# Designing a minibinder against a glutaredoxin

Our target is a glutaredoxin from Nitrosopumilales: MEKIIVFVVPAVNGHLKIIQSNLKMNHKIEILTTPSCGNCKVVEAMLDEMNIKYTVIDVTEKPEYLEKYPIFTAPGVVIDDKLVFTGIPKKHELLEKLSA

Our starting design is an 89-residue minibinder: SSSVNNAAQMIFFPLMRGGARGAQEVIDFLRRNFSPRELREARELIEFLEAYRDGRVSRKPRETYLRLRSFFQRNPEIARLVYERMRNQ

Structure prediction before any mutation:
Amino acid sequence: MEKIIVFVVPAVNGHLKIIQSNLKMNHKIEILTTPSCGNCKVVEAMLDEMNIKYTVIDVTEKPEYLEKYPIFTAPGVVIDDKLVFTGIPKKHELLEKLSA
Amino acid sequence: SSSVNNAAQMIFFPLMRGGARGAQEVIDFLRRNFSPRELREARELIEFLEAYRDGRVSRKPRETYLRLRSFFQRNPEIARLVYERMRNQ
Repeated sequence: MEKIIVFVVPAVNGHLKIIQSNLKMNHKIEILTTPSCGNCKVVEAMLDEMNIKYTVIDVTEKPEYLEKYPIFTAPGVVIDDKLVFTGIPKKHELLEKLSA
Repeated sequence: SSSVNNAAQMIFFPLMRGGARGAQEVIDFLRRNFSPRELREARELIEFLEAYRDGRVSRKPRETYLRLRSFFQRNPEIARLVYERMRNQ
């Protein structure tokens, strides 16, 4: 399933330009967290803004996730069973991964 | 605060990945990078890390994380020092 995301950005000619991105909505996304993780909430807010579904995994309750996805900082961002980011990704990098 | 949670993570993840070896690595870092006064203020943390290394306390992940967070909440200046000095490793 795919969803179109629309941005309004400045163009080189001084006018505004609308950019459409083809966001695929069938990704499996898991956010590896610890309790009271502020950076994790930032990533969750990015995904909420994009209307993308995800699961929050508290690694202190499900430590098997640390064996599979060894992180040294939270959040860990797992997309389709692959650890893709740690920490807060840049928005355009997250969109790029979700548009493939 | 963010220093408290960040310091807790910076100790927690080495313990989960390395067990006794991870605990020893953190102890070694603190002894190299903290002054004698700072080490005295961090004594409770060091004693916990030694007990964790030696199997004298629970190693359950949630209990470990909550103990670390509790220590740093009670010792926010130590949390700030851990955060600042370990993030530059």

Let's look at the site, which is mostly loops. One stretch of the target runs from Thr34 to Cys37. Another places Thr60 between the acidic Asp58 and Glu61. Then comes a largely nonpolar patch around Leu66, Pro70, Ile71 and Phe72.

The binder meets this surface with Asn5, Gln9, Phe12, Phe13, Met16 and Arg17 from helix 1, and Pro61, Arg62, Tyr65 and Arg69 from helix 4. At each step we make a mutation in the best design so far, the incumbent. Every structure and binding effect here is a computer prediction rather than a measurement.

## 1. Tyrosine in place of Gln9

We begin on helix 1 with tyrosine in place of Gln9, and the model finds the design far less likely to bind. Glutamine hydrogen-bonds to the target's Thr34. The bulky ring may not fit there, but no reliable bound structure emerges for us to check. We keep the starting design.

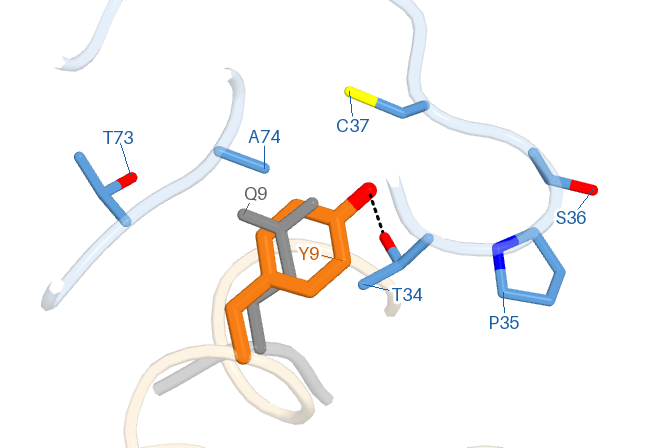
Tyrosine (orange) in place of the binder's Gln9 (gray), with target residues including Thr34, Thr73 and Ala74 in blue. Here and below, any dashes link polar atoms that lie close in one sampled model; the text counts only contacts that most of the models share.

## 2. Proline in place of Gln9

With proline in place of Gln9, predicted binding is less likely. Proline only grazes the target's Thr34 and cannot supply glutamine's hydrogen bond. The binder's Asn5 also loses its bond to the backbone of target Ser36, although binder Phe13 picks up target Val59. Proline's tendency to disturb a helix may add to the cost. Glutamine stays.

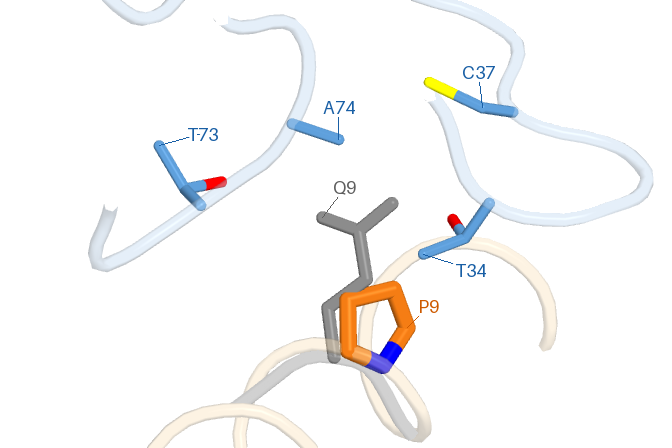
Proline in place of Gln9, with the target's Thr34, Cys37, Thr73 and Ala74.

## 3. Phenylalanine in place of Tyr65

On helix 4, phenylalanine in place of Tyr65 makes the design more likely to bind, by the model. Removing the hydroxyl gives up hydrogen bonds to the target's Thr34 and Pro35 backbone, yet the ring still rests against Thr34, Pro35 and Thr60. The binder's Gln9 also gains contact with target Ala74.

Why might losing hydrogen bonds help? A hydroxyl must shed water to enter an interface, and perhaps these bonds do not repay that cost. This design becomes the incumbent.

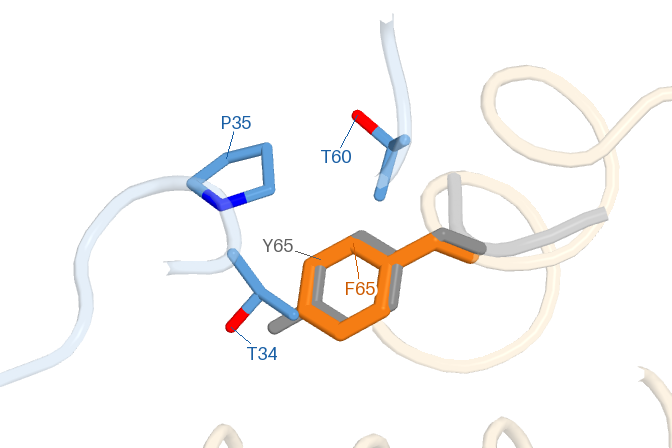
Phenylalanine in place of Tyr65, beside the target's Thr34, Pro35 and Thr60.

## 4. Arginine in place of Phe65

Put arginine in place of Phe65, and the modelled chance of binding falls sharply. The ring that lay against the target's Thr34, Pro35 and Thr60 is gone, and the model cannot settle on a complex. A flexible, charged side chain is presumably a poor match for that proline ring and those threonine methyl groups. We retain phenylalanine.

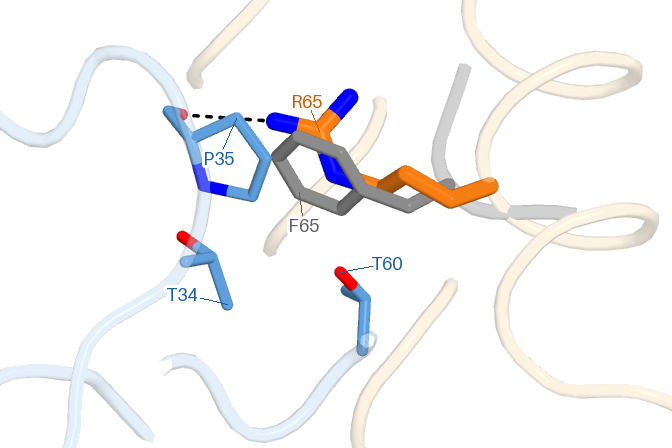
Arginine in place of Phe65, with the target's Thr34, Pro35 and Thr60.

## 5. Leucine in place of Arg69

A turn along helix 4, leucine in place of Arg69 gives a design the model considers more likely to bind. Arginine hydrogen-bonds to the target's Ser36, which leucine hardly reaches.

The gains lie elsewhere. The binder's Asn5 bonds to the backbone of target Pro35, and the binder's Leu66 settles against that same proline. Binder Phe12 trades contact with target Thr34 for target Leu66. So the benefit may come from a small resettling of the interface. We carry Leu69 forward with Phe65.

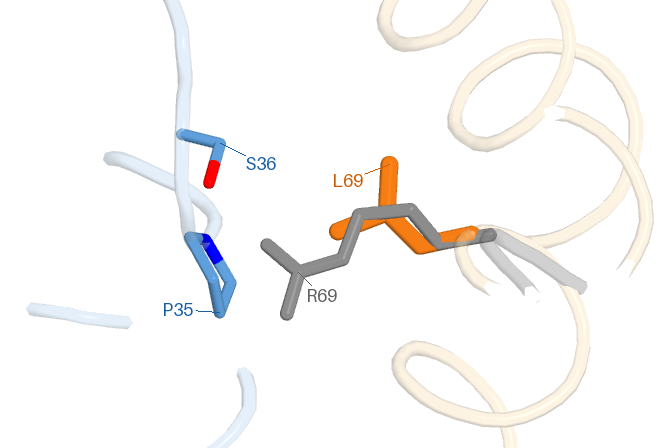
Leucine in place of Arg69, near the target's Pro35 and Ser36.

## 6. Alanine in place of Pro36

Alanine in place of Pro36, on the binder's helix 3, leaves the predicted likelihood of binding about the same. Neither residue makes lasting contact with the target, and a new contact between binder Phe13 and target Val59 brings no evident benefit. The incumbent stands.

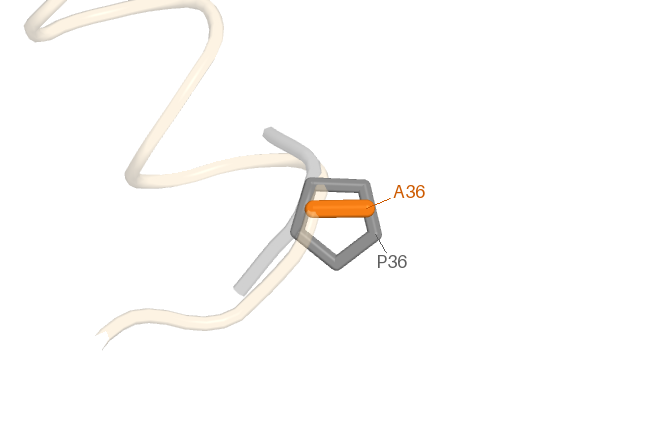
Alanine in place of the binder's Pro36, with no target residue near enough to show.

## 7. Tyrosine in place of Arg17

Back on helix 1, we try tyrosine in place of Arg17, and binding becomes more likely in the model. Arginine touches the target's Phe72 and hydrogen-bonds to its Pro70 backbone. Tyrosine spreads across the target's Leu66, Pro70, Ile71 and Phe72 and bonds to the Ile71 backbone, while binder Phe12 lets go of target Leu66. An aromatic ring seems to suit this nonpolar patch better than a charged chain. Tyr17 joins the incumbent.

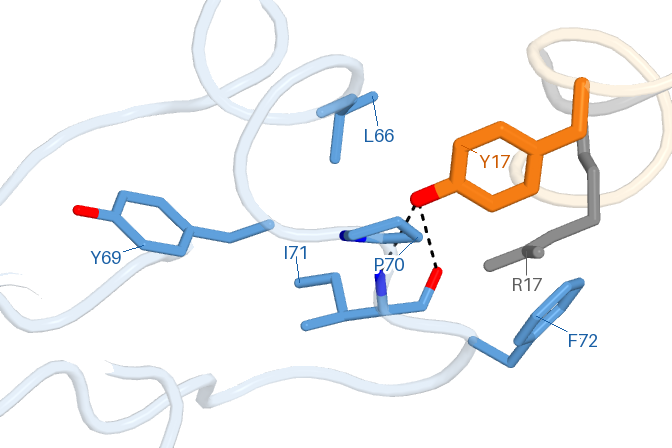
Tyrosine in place of Arg17, with the target's Leu66, Pro70, Ile71 and Phe72.

## 8. Leucine in place of Phe13

Leucine in place of Phe13, a turn earlier on helix 1, is far less likely to bind, by the model. Phenylalanine reaches the target's Leu66, Ile71, Phe72 and Thr73, whereas leucine keeps only Leu66 and Phe72. Being hydrophobic is apparently not enough, and the ring's breadth probably matters. We keep Phe13.

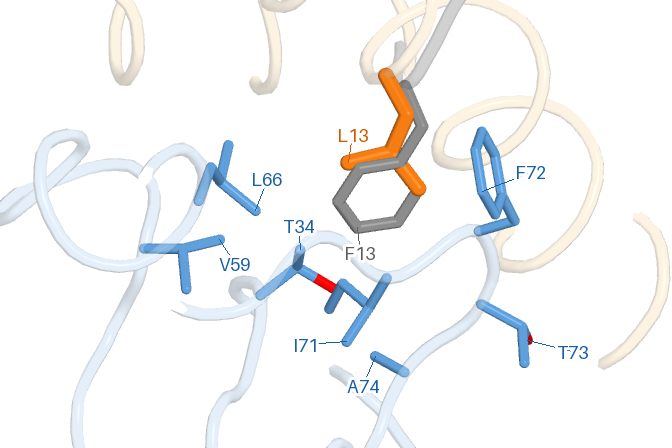
Leucine in place of Phe13, with the target's Leu66, Ile71, Phe72 and Thr73.

## 9. Serine in place of Phe13

With serine in place of Phe13, the model rates binding much less likely. This small, polar residue merely brushes the target's Leu66, Ile71 and Phe72, and binder Tyr17 loses its packing against the latter two. The binder's Asn5 gains a bond to target Thr34, and its Asn6 and Gln9 lean on target Thr73, though Gln9 no longer hydrogen-bonds there. Removing the ring appears to unsettle the whole face of the helix, so we discard this mutation.

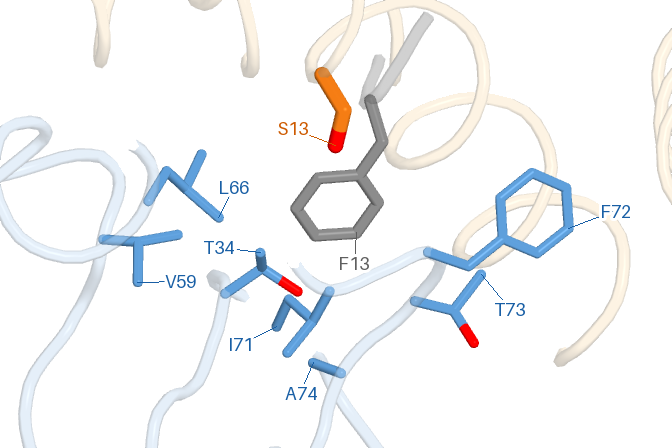
Serine in place of Phe13, near the target's Leu66, Ile71, Phe72 and Thr73.

## 10. Leucine in place of Gln9

This step puts leucine in place of Gln9, and the design is computed to be far less likely to bind. In the incumbent, glutamine hydrogen-bonds to the target's Thr34, Thr73 and Ala74 backbone. Leucine touches all of those residues, plus target Leu66, Ile71 and Phe72, but its side chain cannot hydrogen-bond.

The binder's Asn5 and Asn6 gain contacts, while its Phe13 loses target Ile71 and Thr73, and its Met16 loses target Leu66. Wider packing probably cannot make up for stranded polar groups and displaced neighbours. Gln9 remains.

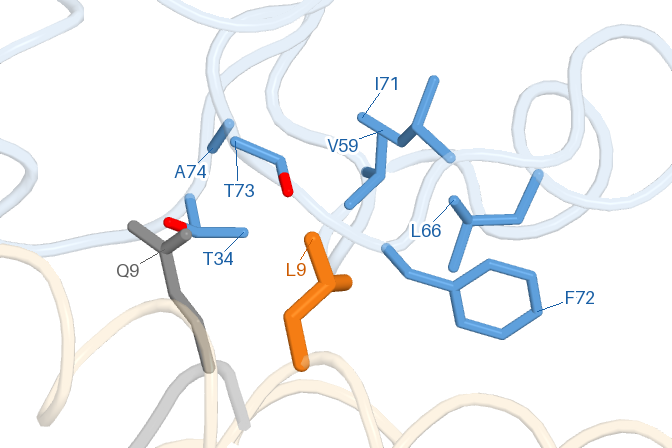
Leucine in place of Gln9, with target residues including Thr34, Thr73 and Ala74.

## 11. Asparagine in place of Phe65

Asparagine in place of Phe65 makes predicted binding much less likely. The shorter, polar side chain holds the target's Thr60 but gives up Thr34 and Pro35. Binder Asn5 loses its bonds to the target backbone at Pro35 and Ser36, and binder Arg62 loses its salt bridge to target Asp58. A new bond from binder Tyr17 to the backbone of target Leu66 evidently does not compensate. The ring stays.

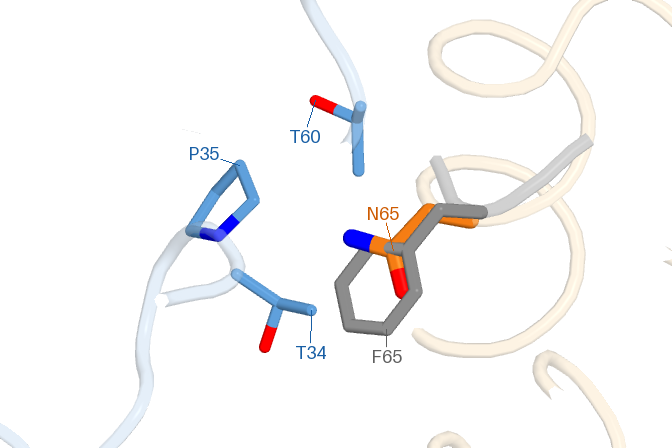
Asparagine in place of Phe65, beside the target's Thr34, Pro35 and Thr60.

## 12. Arginine in place of Phe13

Now take arginine in place of Phe13: by the model, it is far less likely to bind. No trustworthy arrangement emerges, so we have no new contacts to inspect. Phenylalanine sits among the target's Leu66, Ile71 and Phe72, where burying a charge would plausibly be expensive. The incumbent is unchanged.

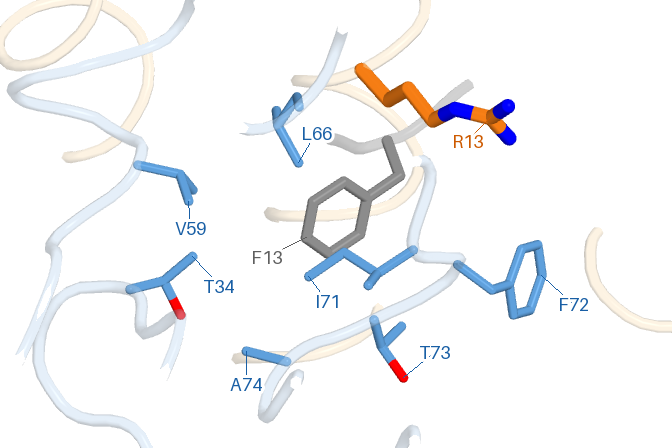
Arginine in place of Phe13, with the target's Leu66, Ile71, Phe72 and Thr73.

## 13. Phenylalanine in place of Leu66

With phenylalanine in place of the binder's own Leu66, on helix 4, the model finds binding about as likely as before. Either side chain rests on the target's Pro35, and the larger one finds no additional partner. We stay with leucine.

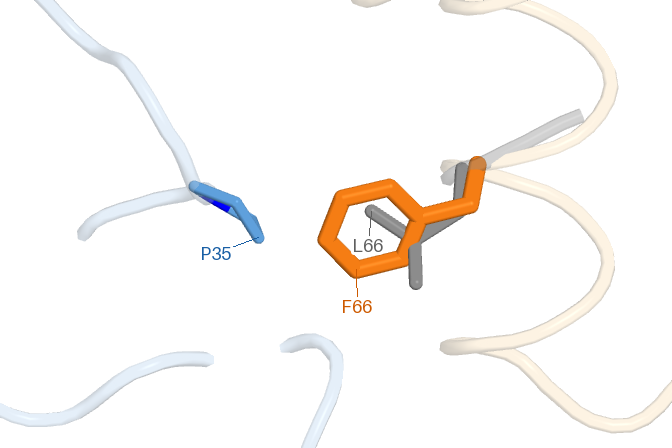
Phenylalanine in place of the binder's Leu66, next to the target's Pro35.

## 14. Leucine in place of Pro61

Leucine in place of Pro61, also on helix 4, sharply lowers the predicted chance of binding. Like proline, it touches the target's Thr60 and Pro63. However, the backbone hydrogen bond between binder Arg62 and target Thr60 disappears, as does binder Tyr17's contact with target Leu66. Proline's compact, rigid ring may help position this part of the helix, and we keep it.

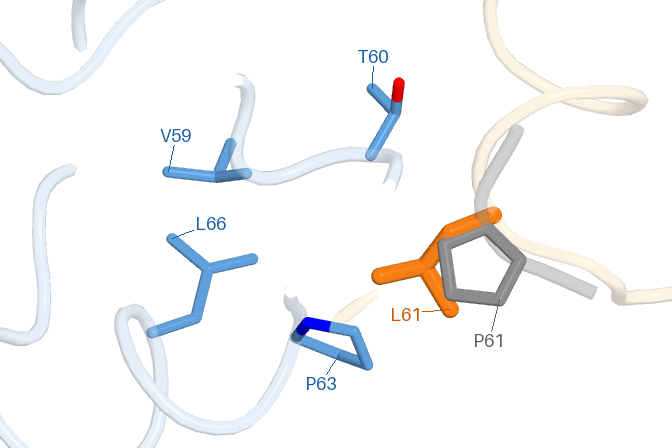
Leucine in place of Pro61, with the target's Val59, Thr60, Pro63 and Leu66.

## 15. Histidine in place of Phe65

For histidine in place of Phe65, the model's verdict is less likely to bind. Histidine preserves the contacts with the target's Thr34, Pro35 and Thr60. Yet binder Asn5 loses its bonds to the target backbone and binder Leu66 leaves target Pro35, although binder Tyr17 gains a bond to the backbone of target Leu66.

The penalty is milder than asparagine's, suggesting that a ring helps and a nonpolar ring helps most. Phe65 keeps its place.

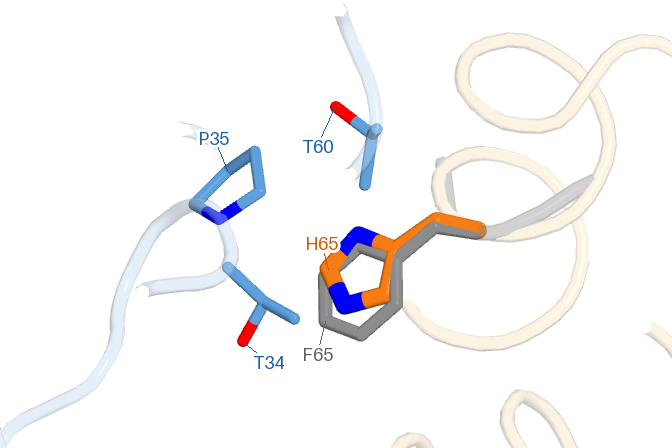
Histidine in place of Phe65, near the target's Thr34, Pro35 and Thr60.

## 16. Methionine in place of Arg62

Methionine in place of Arg62, on helix 4, leaves the design less likely to bind in the model. Arginine forms salt bridges with the target's Asp58 and Glu61, and its backbone bonds to that of Thr60. Methionine lies against Thr60 and Glu61 with none of those polar interactions. This acidic corner seems to favor a positive charge, and arginine stays.

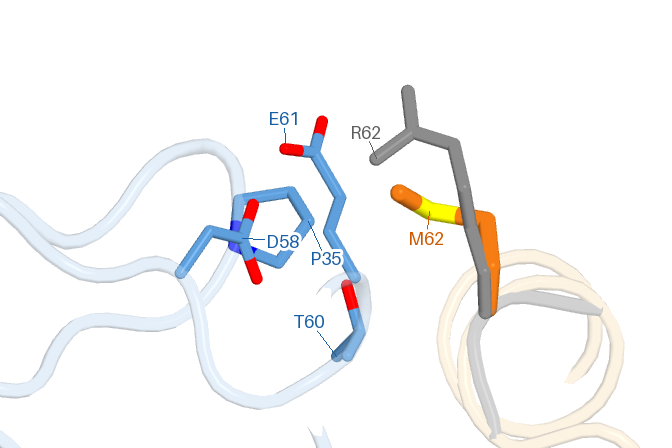
Methionine in place of Arg62, with the target's Asp58, Thr60 and Glu61.

## 17. Phenylalanine in place of Tyr17

Phenylalanine in place of Tyr17 makes little difference to the computed likelihood of binding. The hydrogen bond to the target's Ile71 backbone goes, while the ring still covers its Leu66, Pro70, Ile71 and Phe72. Because this mutation removes only the hydroxyl, it suggests that the ring supplies most of the gain over arginine. We keep tyrosine.

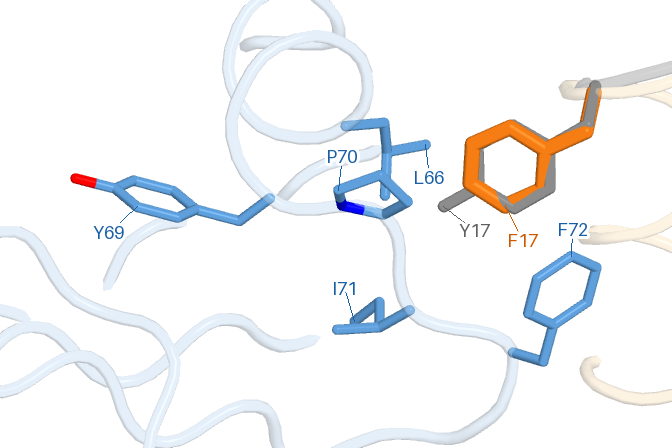
Phenylalanine in place of Tyr17, beside the target's Leu66, Pro70, Ile71 and Phe72.

## 18. Histidine in place of Pro61

With histidine in place of Pro61, the design is far less likely to bind, by the model. It still touches the target's Thr60 and Pro63, so the contacts do not explain the drop. As with leucine, we can only suspect that proline's shape or rigidity matters. The incumbent holds.

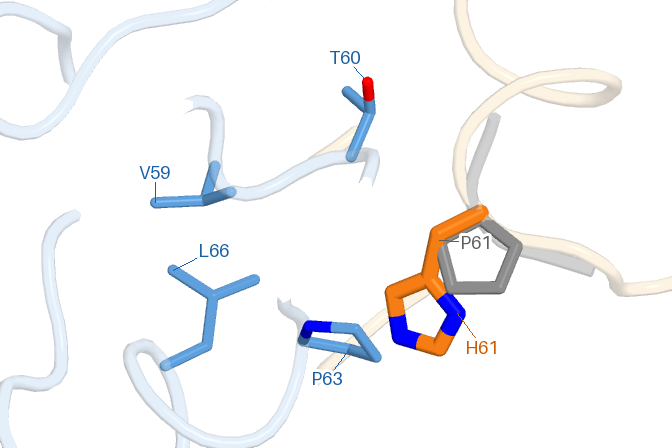
Histidine in place of Pro61, with the target's Val59, Thr60, Pro63 and Leu66.

## What this target wants

Our best design has tyrosine in place of Arg17, phenylalanine in place of Tyr65 and leucine in place of Arg69. The model is confident in its interface and finds it far more likely to bind than the starting design.

Here is its sequence: SSSVNNAAQMIFFPLMYGGARGAQEVIDFLRRNFSPRELREARELIEFLEAYRDGRVSRKPRETFLRLLSFFQRNPEIARLVYERMRNQ

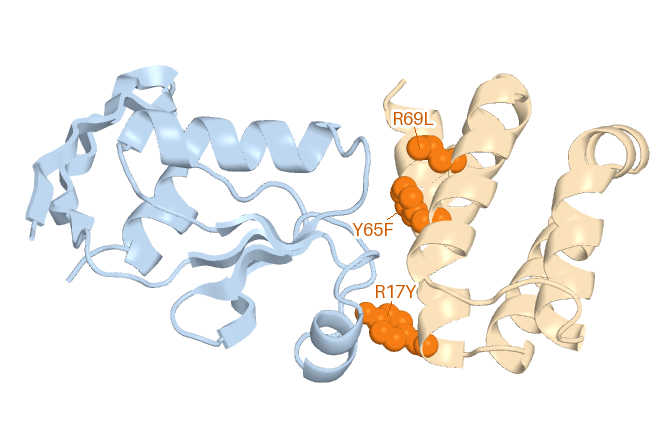
The final complex, with the target in pale blue, the binder in pale orange and the mutated side chains Tyr17, Phe65 and Leu69 as orange spheres.

So what should you take away? The predictions favor aromatic rings at binder positions 13, 17 and 65. Phenylalanine at 13 and either tyrosine or phenylalanine at 17 cover the target's patch around Leu66, Ile71 and Phe72. Phenylalanine at 65 lies against the target's Thr34, Pro35 and Thr60.

They also favor polar side chains in particular places: glutamine at binder position 9 for the target's Thr34, Thr73 and Ala74, and arginine at 62 for its Asp58 and Glu61. Elsewhere on helix 4, they prefer proline at 61 and leucine over arginine at 69, while position 66 accepts leucine or phenylalanine.

By the same predictions, avoid smaller or charged side chains at 13, polar or charged ones at 65, and the loss of the binder's Gln9, Pro61 or Arg62. And judge each hydrogen bond in its setting: those from Gln9 appear worth protecting, while those from a tyrosine hydroxyl at 17 or 65 appear dispensable.